Scientist: The target is a peptidylprolyl isomerase from Burkholderiales.

Target sequence: MLIAPPCVVTLTWTLTDAQNRPIDALDTPTEFLFGGSDLLAGIEDALAGQAAGFETRVQLEPEQAFGDYHPELVCFEPRSLFPDELEVGLAFEGLPPGHQSADMPADAIYVVTEIYPEHVVLDGNHPLAGMALRIALKVVDVRAATDEEAEAGTVGAAAVSVLRGRDGDAPLH

Starting minibinder: MRRSRASRRLSLRTLLRFRLIVRQSRRYAGGIGDEWVLIDLSDLSEEEAIEAIAALAELSRALRR

Modelled complex:
């Protein structure tokens, strides 16, 4: 099957910075919707019309990847808002109740970068923000998208529809 | 034959975010109401840590509505 929207591609990759320093290696074949919101545009451009077994290398500038680093996503909050046991590298889903920083994204992940007696510094940037990236891709498999995947623009919507892995909530499956 | 079942499927953007966070962070905190729920990631495999973070993020967002 040739890669054309909509389809599901199964990928592995090796990710480096622009100096070939290792960042990530996805060795477990993982599914993504092609032609939706699951993949970066530069990756879709490289894979269009290809088939299983295809390998390629793509260089992505920050605007094609995870965007620029934004200093305004660094914030300072009173130390008292945080647990007594706190370490650099602790990651928070959002900011604590009572936070003083205005207009900060509520759905970002904030990582503690510095701890001072009176305040804590957090960074809400994506870990790869501001980086040019090199990614070596391998297409392990190509399959047709289901109607649900195609309409949702993601394989995640199908996973979400079965996510309710509990038996007592809304229907599973 | 590899049916995706109950495991989370994530966009490439989100998957990379979570993979990198679980490697650089010993703990992860999600907000439930006015409190933090902390997860110690150091005892989990990478896949387990990503699933835990994704589940907590989804729950936290659902409860904020």
């Amino acid at each position: 099957m040739l890669i054309a929207p909509p389809c599901v591609v199964t990928l592995t990759w090796t990710l480096t910075d622009a100096q070939n320093r290792p960042i990530d290696a996805l060795d477990t074949p993982t599914e993504f919707l092609f032609g939706g919101s699951d993949l970066l545009a530069g990756i879709e451009d490289a894979l269009a019309g290809q088939a299983a077994g295809f390998e390629t290398r793509v260089q992505l500038e920050p605007e094609q990847a995870f965007g620029d680093y934004h200093p305004e996503l660094v914030c300072f909050e009173p130390r008292s808002l945080f647990p007594d046991e706190l370490e650099v590298g602790l990651a928070f889903e959002g900011l604590p109740p009572g936070h003083q920083s205005a207009d900060m994204p509520a759905d970002a992940i904030y990582v503690v970068t510095e701890i001072y007696p009176e305040h804590v510094v957090l960074d809400g940037n994506h870990p790869l923000a501001g980086m040019a990236l090199r990614i070596a891709l391998k297409v392990v498999d190509v399959r047709a998208a289901t109607d649900e995947e195609a309409e949702a623009g993601t394989v995640g919507a199908a996973a979400v529809s079965v996510l309710r892995g509990r038996d007592g909530d809304a229907p599973l499956h | 034959m590899r049916r995706s079942r109950a495991s989370r499927r994530l966009s490439l953007r989100t998957l990379l975010r979570f993979r990198l966070i679980v490697r650089q962070s010993r703990r992860y905190a999600g907000g439930i109401g006015d409190e933090w729920v902390l997860i110690d990631l150091s005892d989990l495999s990478e896949e387990e840590a990503i699933e835990a973070i994704a589940a907590l993020a989804e729950l936290s967002r659902a409860l904020r509505r």

All structures and binding outcomes here are computed predictions, not measurements.

The first mutant combines Leu15Arg and Ser60Arg. In the binder's first helix, Leu15 packs against target Trp13 and Phe32; in its second, Ser60 grazes target Glu93. Does this outperform the starting design, our reference?

Colleague: No, it is predicted to bind far worse. Arg60 gains a salt bridge to Glu93, but Arg15 leaves Trp13 and only brushes target Thr30 and Phe32. Putting a charge on that aromatic patch is probably costly.

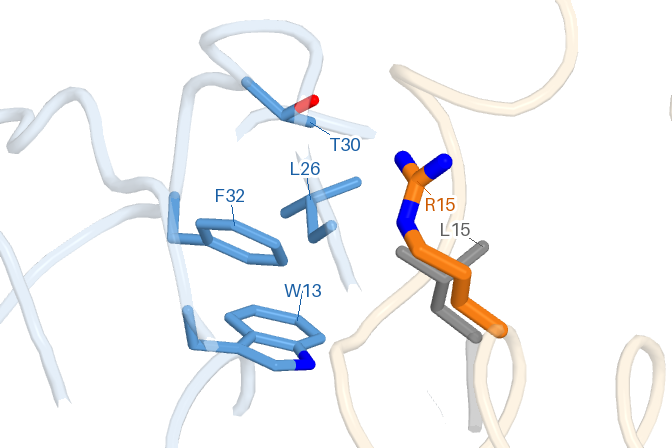
Leu15Arg near target Trp13 and Phe32, with the old side chain gray, the new one orange and target residues blue. Throughout, dashed lines are the polar contacts of just the one model drawn; the text counts only contacts that most of the models share.

Scientist: What would you expect from Ala57Pro with Arg61Met? In the second helix, Ala57 skims target Glu93 and Arg61 forms a salt bridge with it.

Colleague: Probably no change in predicted binding. Neither replacement holds a steady contact, so that bridge seems dispensable.

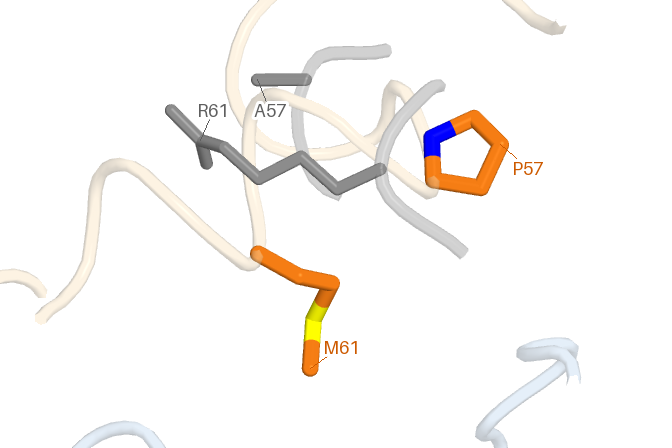
Ala57Pro and Arg61Met, with the old binder overlaid on the new pose and no target residue close enough to draw.

Scientist: Keep, cut or indifferent on Leu12Arg with Arg27Met? First-helix Leu12 nestles among target Trp13, Phe32, Leu39 and Leu40. First-strand Arg27 bonds to target Glu87 and the backbones of Glu85 and Ala91.

Colleague: Cut; predicted binding falls sharply, and the pose shifts. Arg12 loses Trp13 and both leucines, while Met27 trades the glutamates for target Leu90. I suspect the lost hydrophobic anchor, though both mutations could contribute.

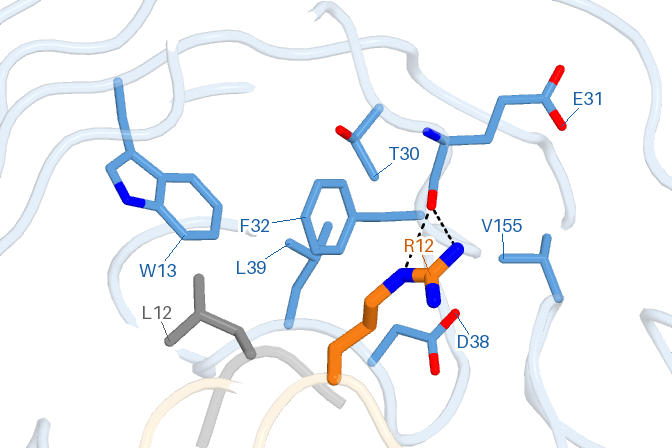
Leu12Arg near target Trp13, Phe32, Asp38 and Leu39.

Scientist: Is Leu20Met with Ser60Arg bad news? First-helix Leu20 rests on target Ile23, Pro127 and Leu128, and Ser60 hardly reaches Glu93.

Colleague: No, it's good news: predicted binding improves, making this the reference. Met20 keeps those contacts and adds target Asp24, while Arg60 hydrogen-bonds to the Glu93 backbone. Either could help, and Arg60's presence here points to Leu15Arg as the earlier problem.

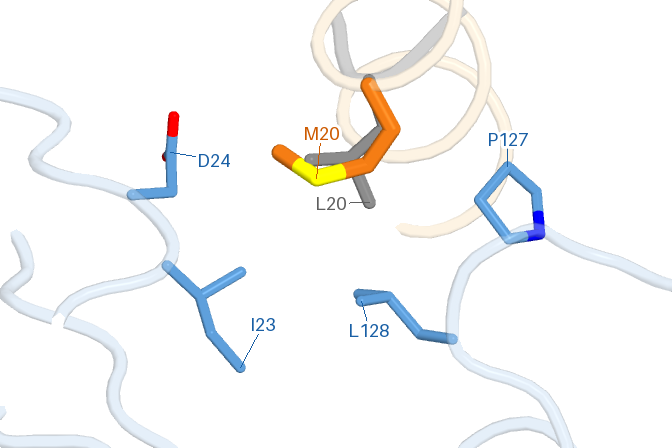
Leu20Met among target Ile23, Asp24, Pro127 and Leu128.

Scientist: Second-strand Leu38 only brushes target Leu90, as Ala57 does Glu93. Is it fair to say Leu38Phe with Ala57Arg beats the reference?

Colleague: Yes, it is predicted to bind better, and both mutations carry forward. Phe38 packs against target Pro83 and Leu90, and Arg57 forms salt bridges with target Glu93 and Asp169. The larger side chains plausibly close gaps, with the positive charge suiting an acidic patch.

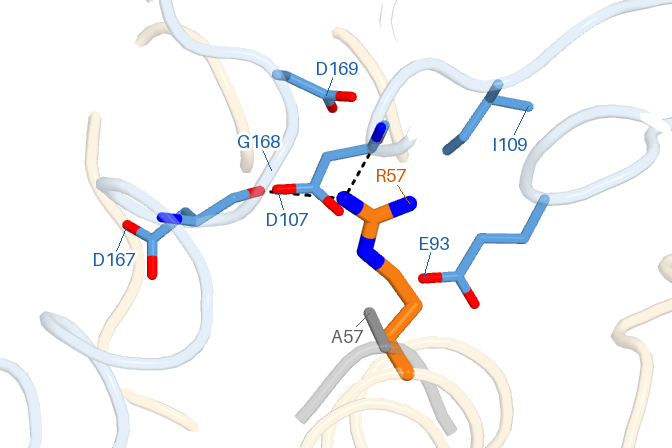
Ala57Arg near target Glu93, Asp107 and Asp169.

Scientist: What should Arg27Lys with Arg61Ser do? Arg27 contacts target Glu85, Glu87, Leu90 and Ala91, and Arg61 now pairs with target Asp107.

Colleague: Probably weaken binding. Lys27 retains only Leu90 and the Ala91 backbone bond, and Ser61 has no steady partner. Losing two links to acidic residues together may explain it.

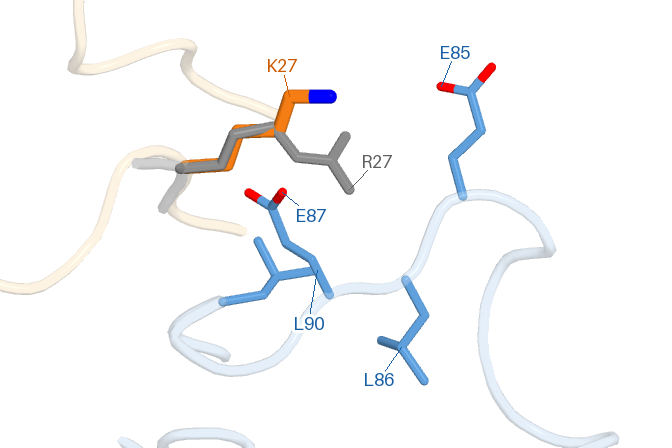
Arg27Lys beside target Glu85, Glu87 and Leu90.

Scientist: What's your call on Arg17Tyr with Gly31Leu? First-helix Arg17 lies against target Ile109, His126 and Pro127; first-strand Gly31 has no steady contact.

Colleague: Keep; predicted binding improves, giving a new reference. Tyr17 preserves the packing and hydrogen-bonds to the Ile109 backbone, while Leu31 reaches target Pro97. Both seem suited to these largely nonpolar spots, but I can't divide the credit.

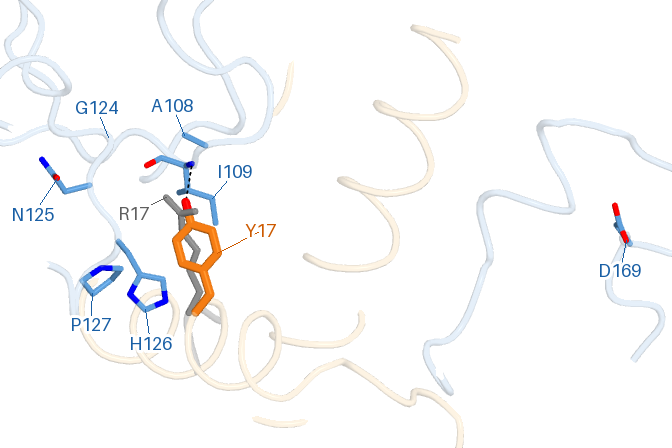
Arg17Tyr against target Ile109, His126 and Pro127.

Scientist: Does Ser11Asn with Leu56Arg hurt? Ser11, in a loop, touches target Asp38, and second-helix Leu56 grazes Glu93.

Colleague: It is predicted neither to hurt nor to help. The contacts stay the same, with Arg56 forming no salt bridge, so added positive charge apparently needs the right placement.

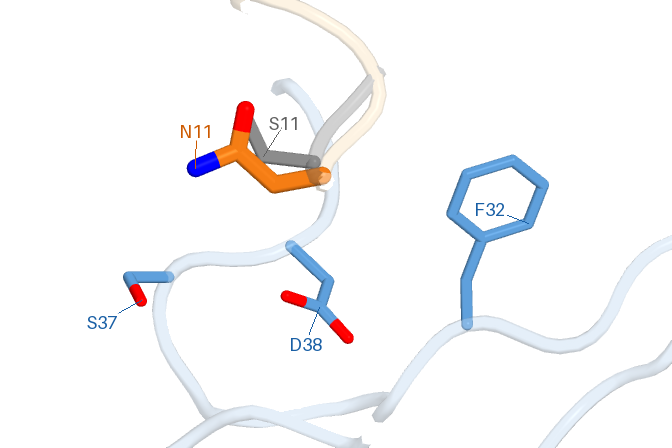
Ser11Asn near target Ser37 and Asp38.

Scientist: Does Leu15Ile with Tyr28Leu outperform the reference? Binder Leu15 now touches target Trp13 and Leu26. First-strand Tyr28 covers target Ala91 and Ile109 and hydrogen-bonds to Glu93.

Colleague: No, predicted binding is on par, though the pose shifts. Ile15 packs against Trp13 and Phe32, and Leu28 keeps Ala91 and Ile109 but loses Glu93. Hydrophobic packing appears sufficient at both positions.

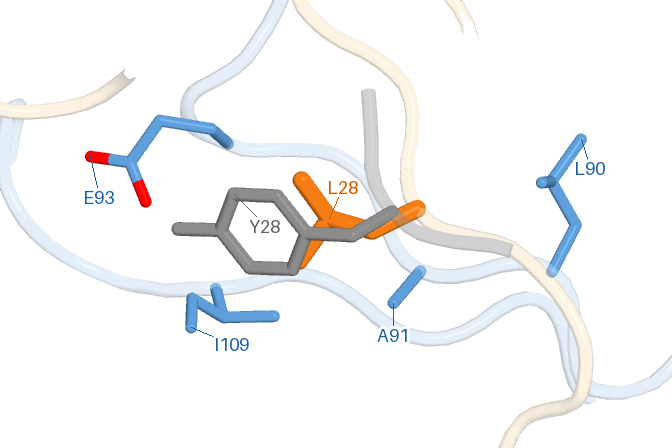
Tyr28Leu near target Ala91, Glu93 and Ile109.

Scientist: What do you expect of Arg8Ile with Leu16Ile? Loop residue Arg8 has no steady partner, while first-helix Leu16 touches target Trp13, Leu15, Asp24 and Phe66.

Colleague: Probably no effect on binding. Ile8 is equally unengaged, and Ile16 loses only Asp24, so its hydrophobic role seems preserved.

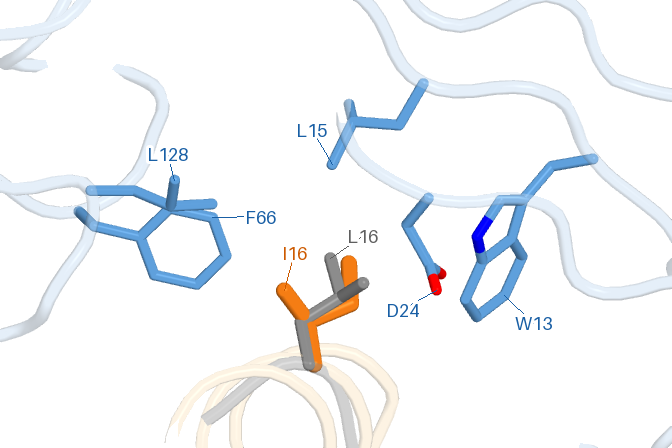
Leu16Ile among target Trp13, Leu15 and Phe66.

Scientist: Keep or cut Arg27Tyr with Glu58Met? Arg27 holds target Glu85, Glu87, Leu90 and Ala91, and second-helix Glu58 skims target Leu163.

Colleague: Indifferent; predicted binding is flat. Tyr27 lies against Glu87 and keeps the Ala91 backbone bond, while Met58 makes no lasting contact. The salt bridge at 27 therefore looks replaceable, perhaps by the ring's packing.

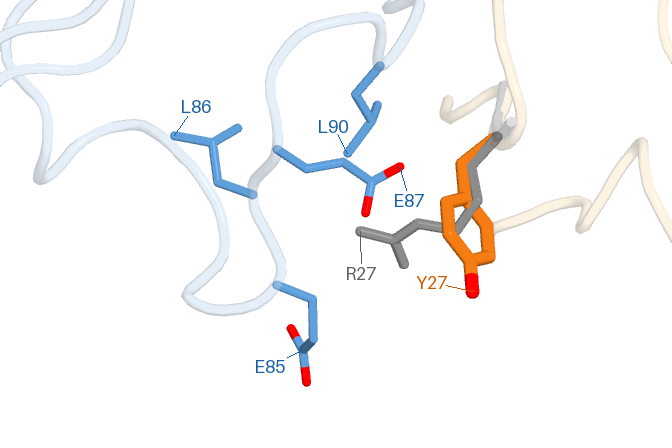
Arg27Tyr beside target Glu85, Glu87 and Leu90.

Scientist: Is Gly30Ala with Leu31Met bad news? On the first strand, Gly30 brushes target Glu93 and Leu31 meets Pro97.

Colleague: Neither good nor bad, by prediction. Ala30 settles against Glu93 and Met31 keeps Pro97, which suggests some latitude in shape here.

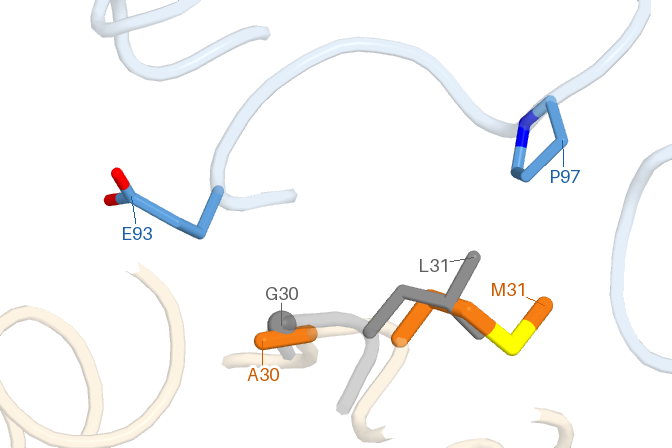
Gly30Ala and Leu31Met near target Glu93 and Pro97.

Scientist: Would Leu16Phe with Tyr28Glu beat the reference? Leu16 sits against target Trp13, Leu15, Asp24 and Phe66, and Tyr28 against Ala91, Glu93 and Ile109.

Colleague: No, it is predicted to bind much worse, in a shifted pose. Phe16 keeps its contacts and adds target Leu128, but Glu28 loses Ile109 and puts a negative charge beside Glu93. Repulsion is a likely cause, although the bulk of Phe16 may also matter.

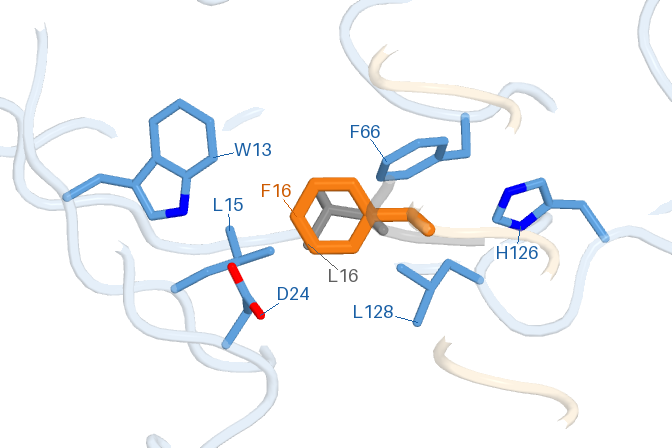
Leu16Phe among target Trp13, Leu15, Phe66 and Leu128.

Scientist: How would Met20Ser with Arg57His affect binding? Met20 spans target Ile23, Asp24, Pro127 and Leu128. Arg57 now touches Glu93 and hydrogen-bonds to the Asp107 backbone.

Colleague: Probably not at all. Ser20 retains only Pro127, and His57 hydrogen-bonds to Glu93. The contacts don't explain why shedding so much packing is tolerated.

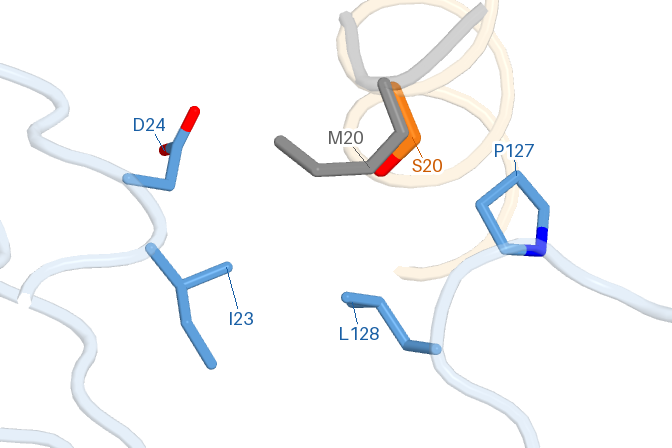
Met20Ser near target Ile23, Asp24, Pro127 and Leu128.

Scientist: Your call on Arg19Leu with Arg23Phe? Both first-helix arginines form salt bridges with target Asp24, and they hydrogen-bond to the target backbone at Ala25 and Ile23, respectively.

Colleague: Cut; predicted binding drops steeply, and the pose moves. Leu19 has no steady contact, and Phe23 lies against target Val111 and Pro127. Asp24 loses both charged partners, which probably helped position the helix.

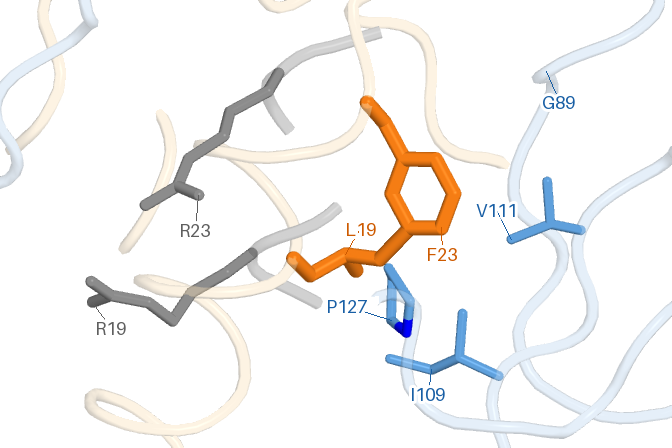
Arg19Leu and Arg23Phe, with the old binder overlaid on the new pose, near target Ile109, Val111 and Pro127.

Scientist: Does Ala29Asn with Arg64Met spell trouble? First-strand Ala29 touches target Phe92 and pairs backbone to backbone with Ala91 and Glu93. Second-helix Arg64 forms a salt bridge with target Asp107.

Colleague: Yes, predicted binding weakens. Asn29 keeps its contacts and even adds a hydrogen bond to Ala91, but Met64 loses Asp107, and binder Phe38 slips off target Pro83. Crowding at 29 or the missing bridge could be responsible.

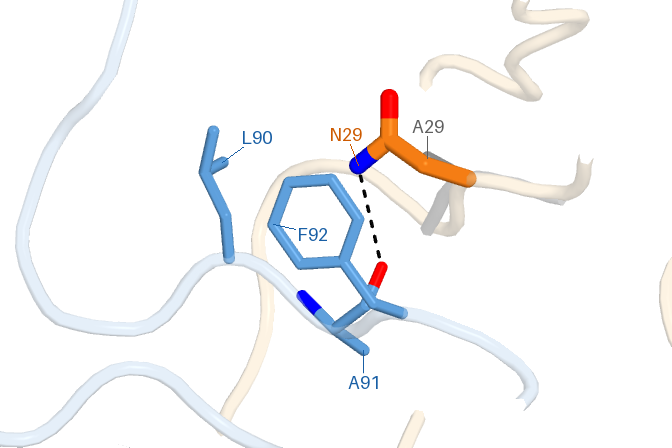
Ala29Asn beside target Leu90, Ala91 and Phe92.

Scientist: Is Arg9Lys with Tyr17Leu better than the reference? Loop residue Arg9 pairs with target Glu31 and touches Val155. Tyr17 rests on Ile109, His126 and Pro127, with a hydrogen bond to Ile109.

Colleague: No, predicted binding is comparable. Lys9 keeps both contacts, though it sits near positively charged target Arg143. Leu17 keeps the packing without the hydrogen bond, so that bond seems optional.

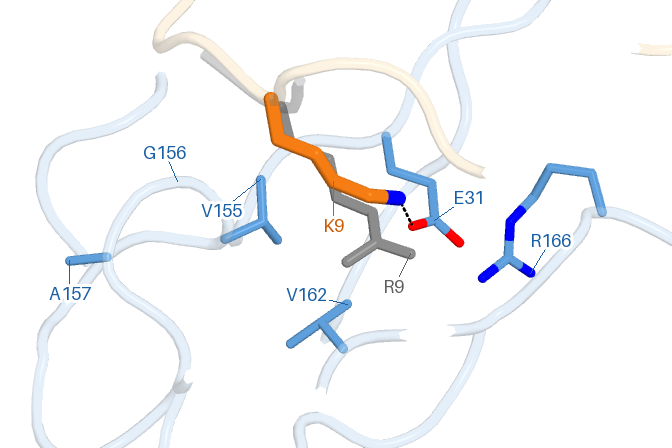
Arg9Lys near target Glu31 and Val155.

Scientist: What would Ala29Ile with Glu58Leu do? Ala29 lies along target Ala91, Phe92 and Glu93, while Glu58 scarcely touches Leu163.

Colleague: Probably weaken binding. Ile29 keeps the backbone pairing and adds target Leu90, Leu58 makes no steady contact, and binder Arg27 loses its bond to Glu85. Since methionine at 58 is tolerated and both larger residues at 29 appear in weaker mutants, I infer that 29 has little room.

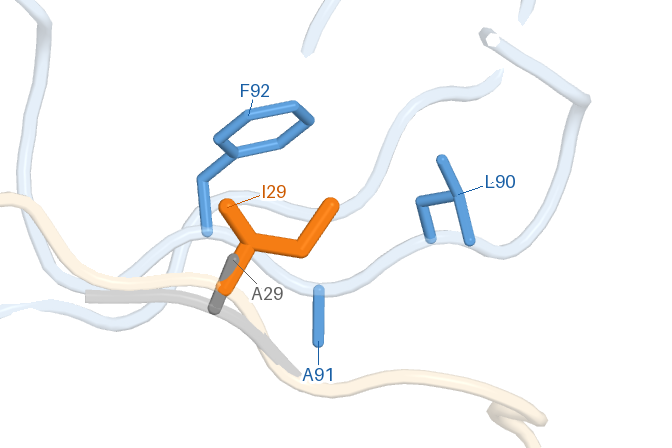
Ala29Ile beside target Leu90, Ala91 and Phe92.

Scientist: Keep, cut or indifferent on Ser25Tyr with Arg57Gln? Loop residue Ser25 hydrogen-bonds to the backbone of target Gly89, and Arg57 contacts Glu93 and Asp107.

Colleague: Cut; predicted binding worsens. Tyr25 exchanges that bond for packing on target Gly89, Ala91 and Val111, and Gln57 swaps Asp107 for target Val160. Binder Phe18 also loses Ile109, so the new ring may disturb its neighbours, though neither mutation is isolated.

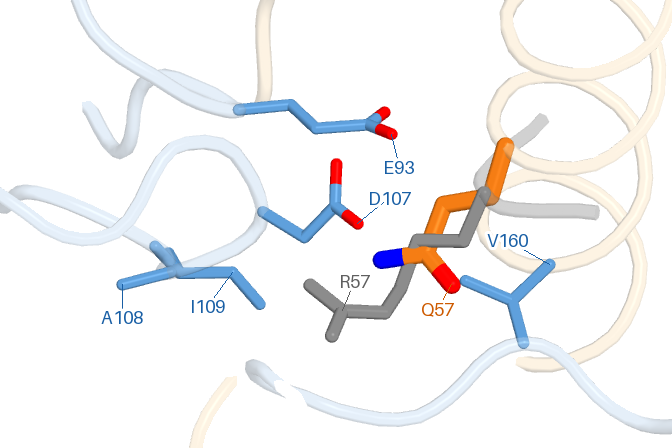
Arg57Gln near target Glu93, Asp107 and Val160.

Scientist: Which design is best overall?

Colleague: The one carrying Arg17Tyr, Leu20Met, Gly31Leu, Leu38Phe, Ala57Arg and Ser60Arg. It is predicted to bind far better than the start, with a confidently modelled interface.

Its sequence: MRRSRASRRLSLRTLLYFRMIVRQSRRYAGLIGDEWVFIDLSDLSEEEAIEAIAALRELRRALRR

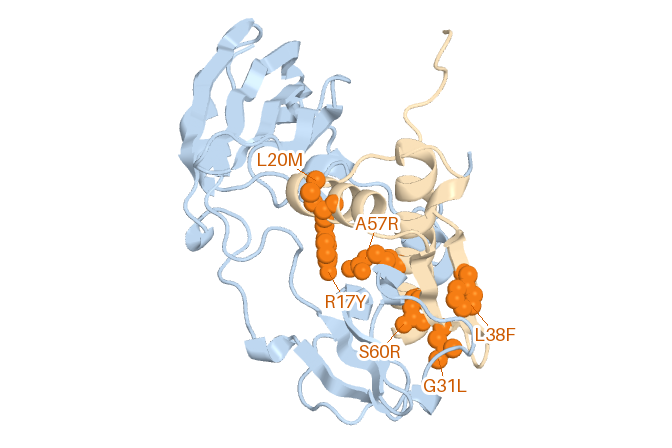
The final complex, with the target pale blue, the binder pale orange and side chains that differ from the start as orange spheres.

Scientist: So what does this target want from a binder?

Colleague: With mutations always paired, individual roles are inferred. On the binder's first helix, the predictions favor aliphatic residues at 12, 15 and 16 against the target patch around Trp13, Phe32 and Phe66. They also favor tyrosine or leucine at 17 against Ile109, and arginines at 19 and 23 facing Asp24.

The binder's first strand pairs with the target backbone at Ala91 and Glu93. It does best with arginine or tyrosine at 27, tyrosine or leucine at 28, and a small alanine at 29. Leucine or methionine at 31 and phenylalanine at 38 cover target Pro97 and Pro83. On the second helix, arginines at 57, 60 and 64 suit target Glu93 and Asp107, though histidine also serves at 57.

The predictions argue against charge at 12 or 15, an acid at 28, bulk at 29 and perhaps 25, and removing both partners of target Asp24.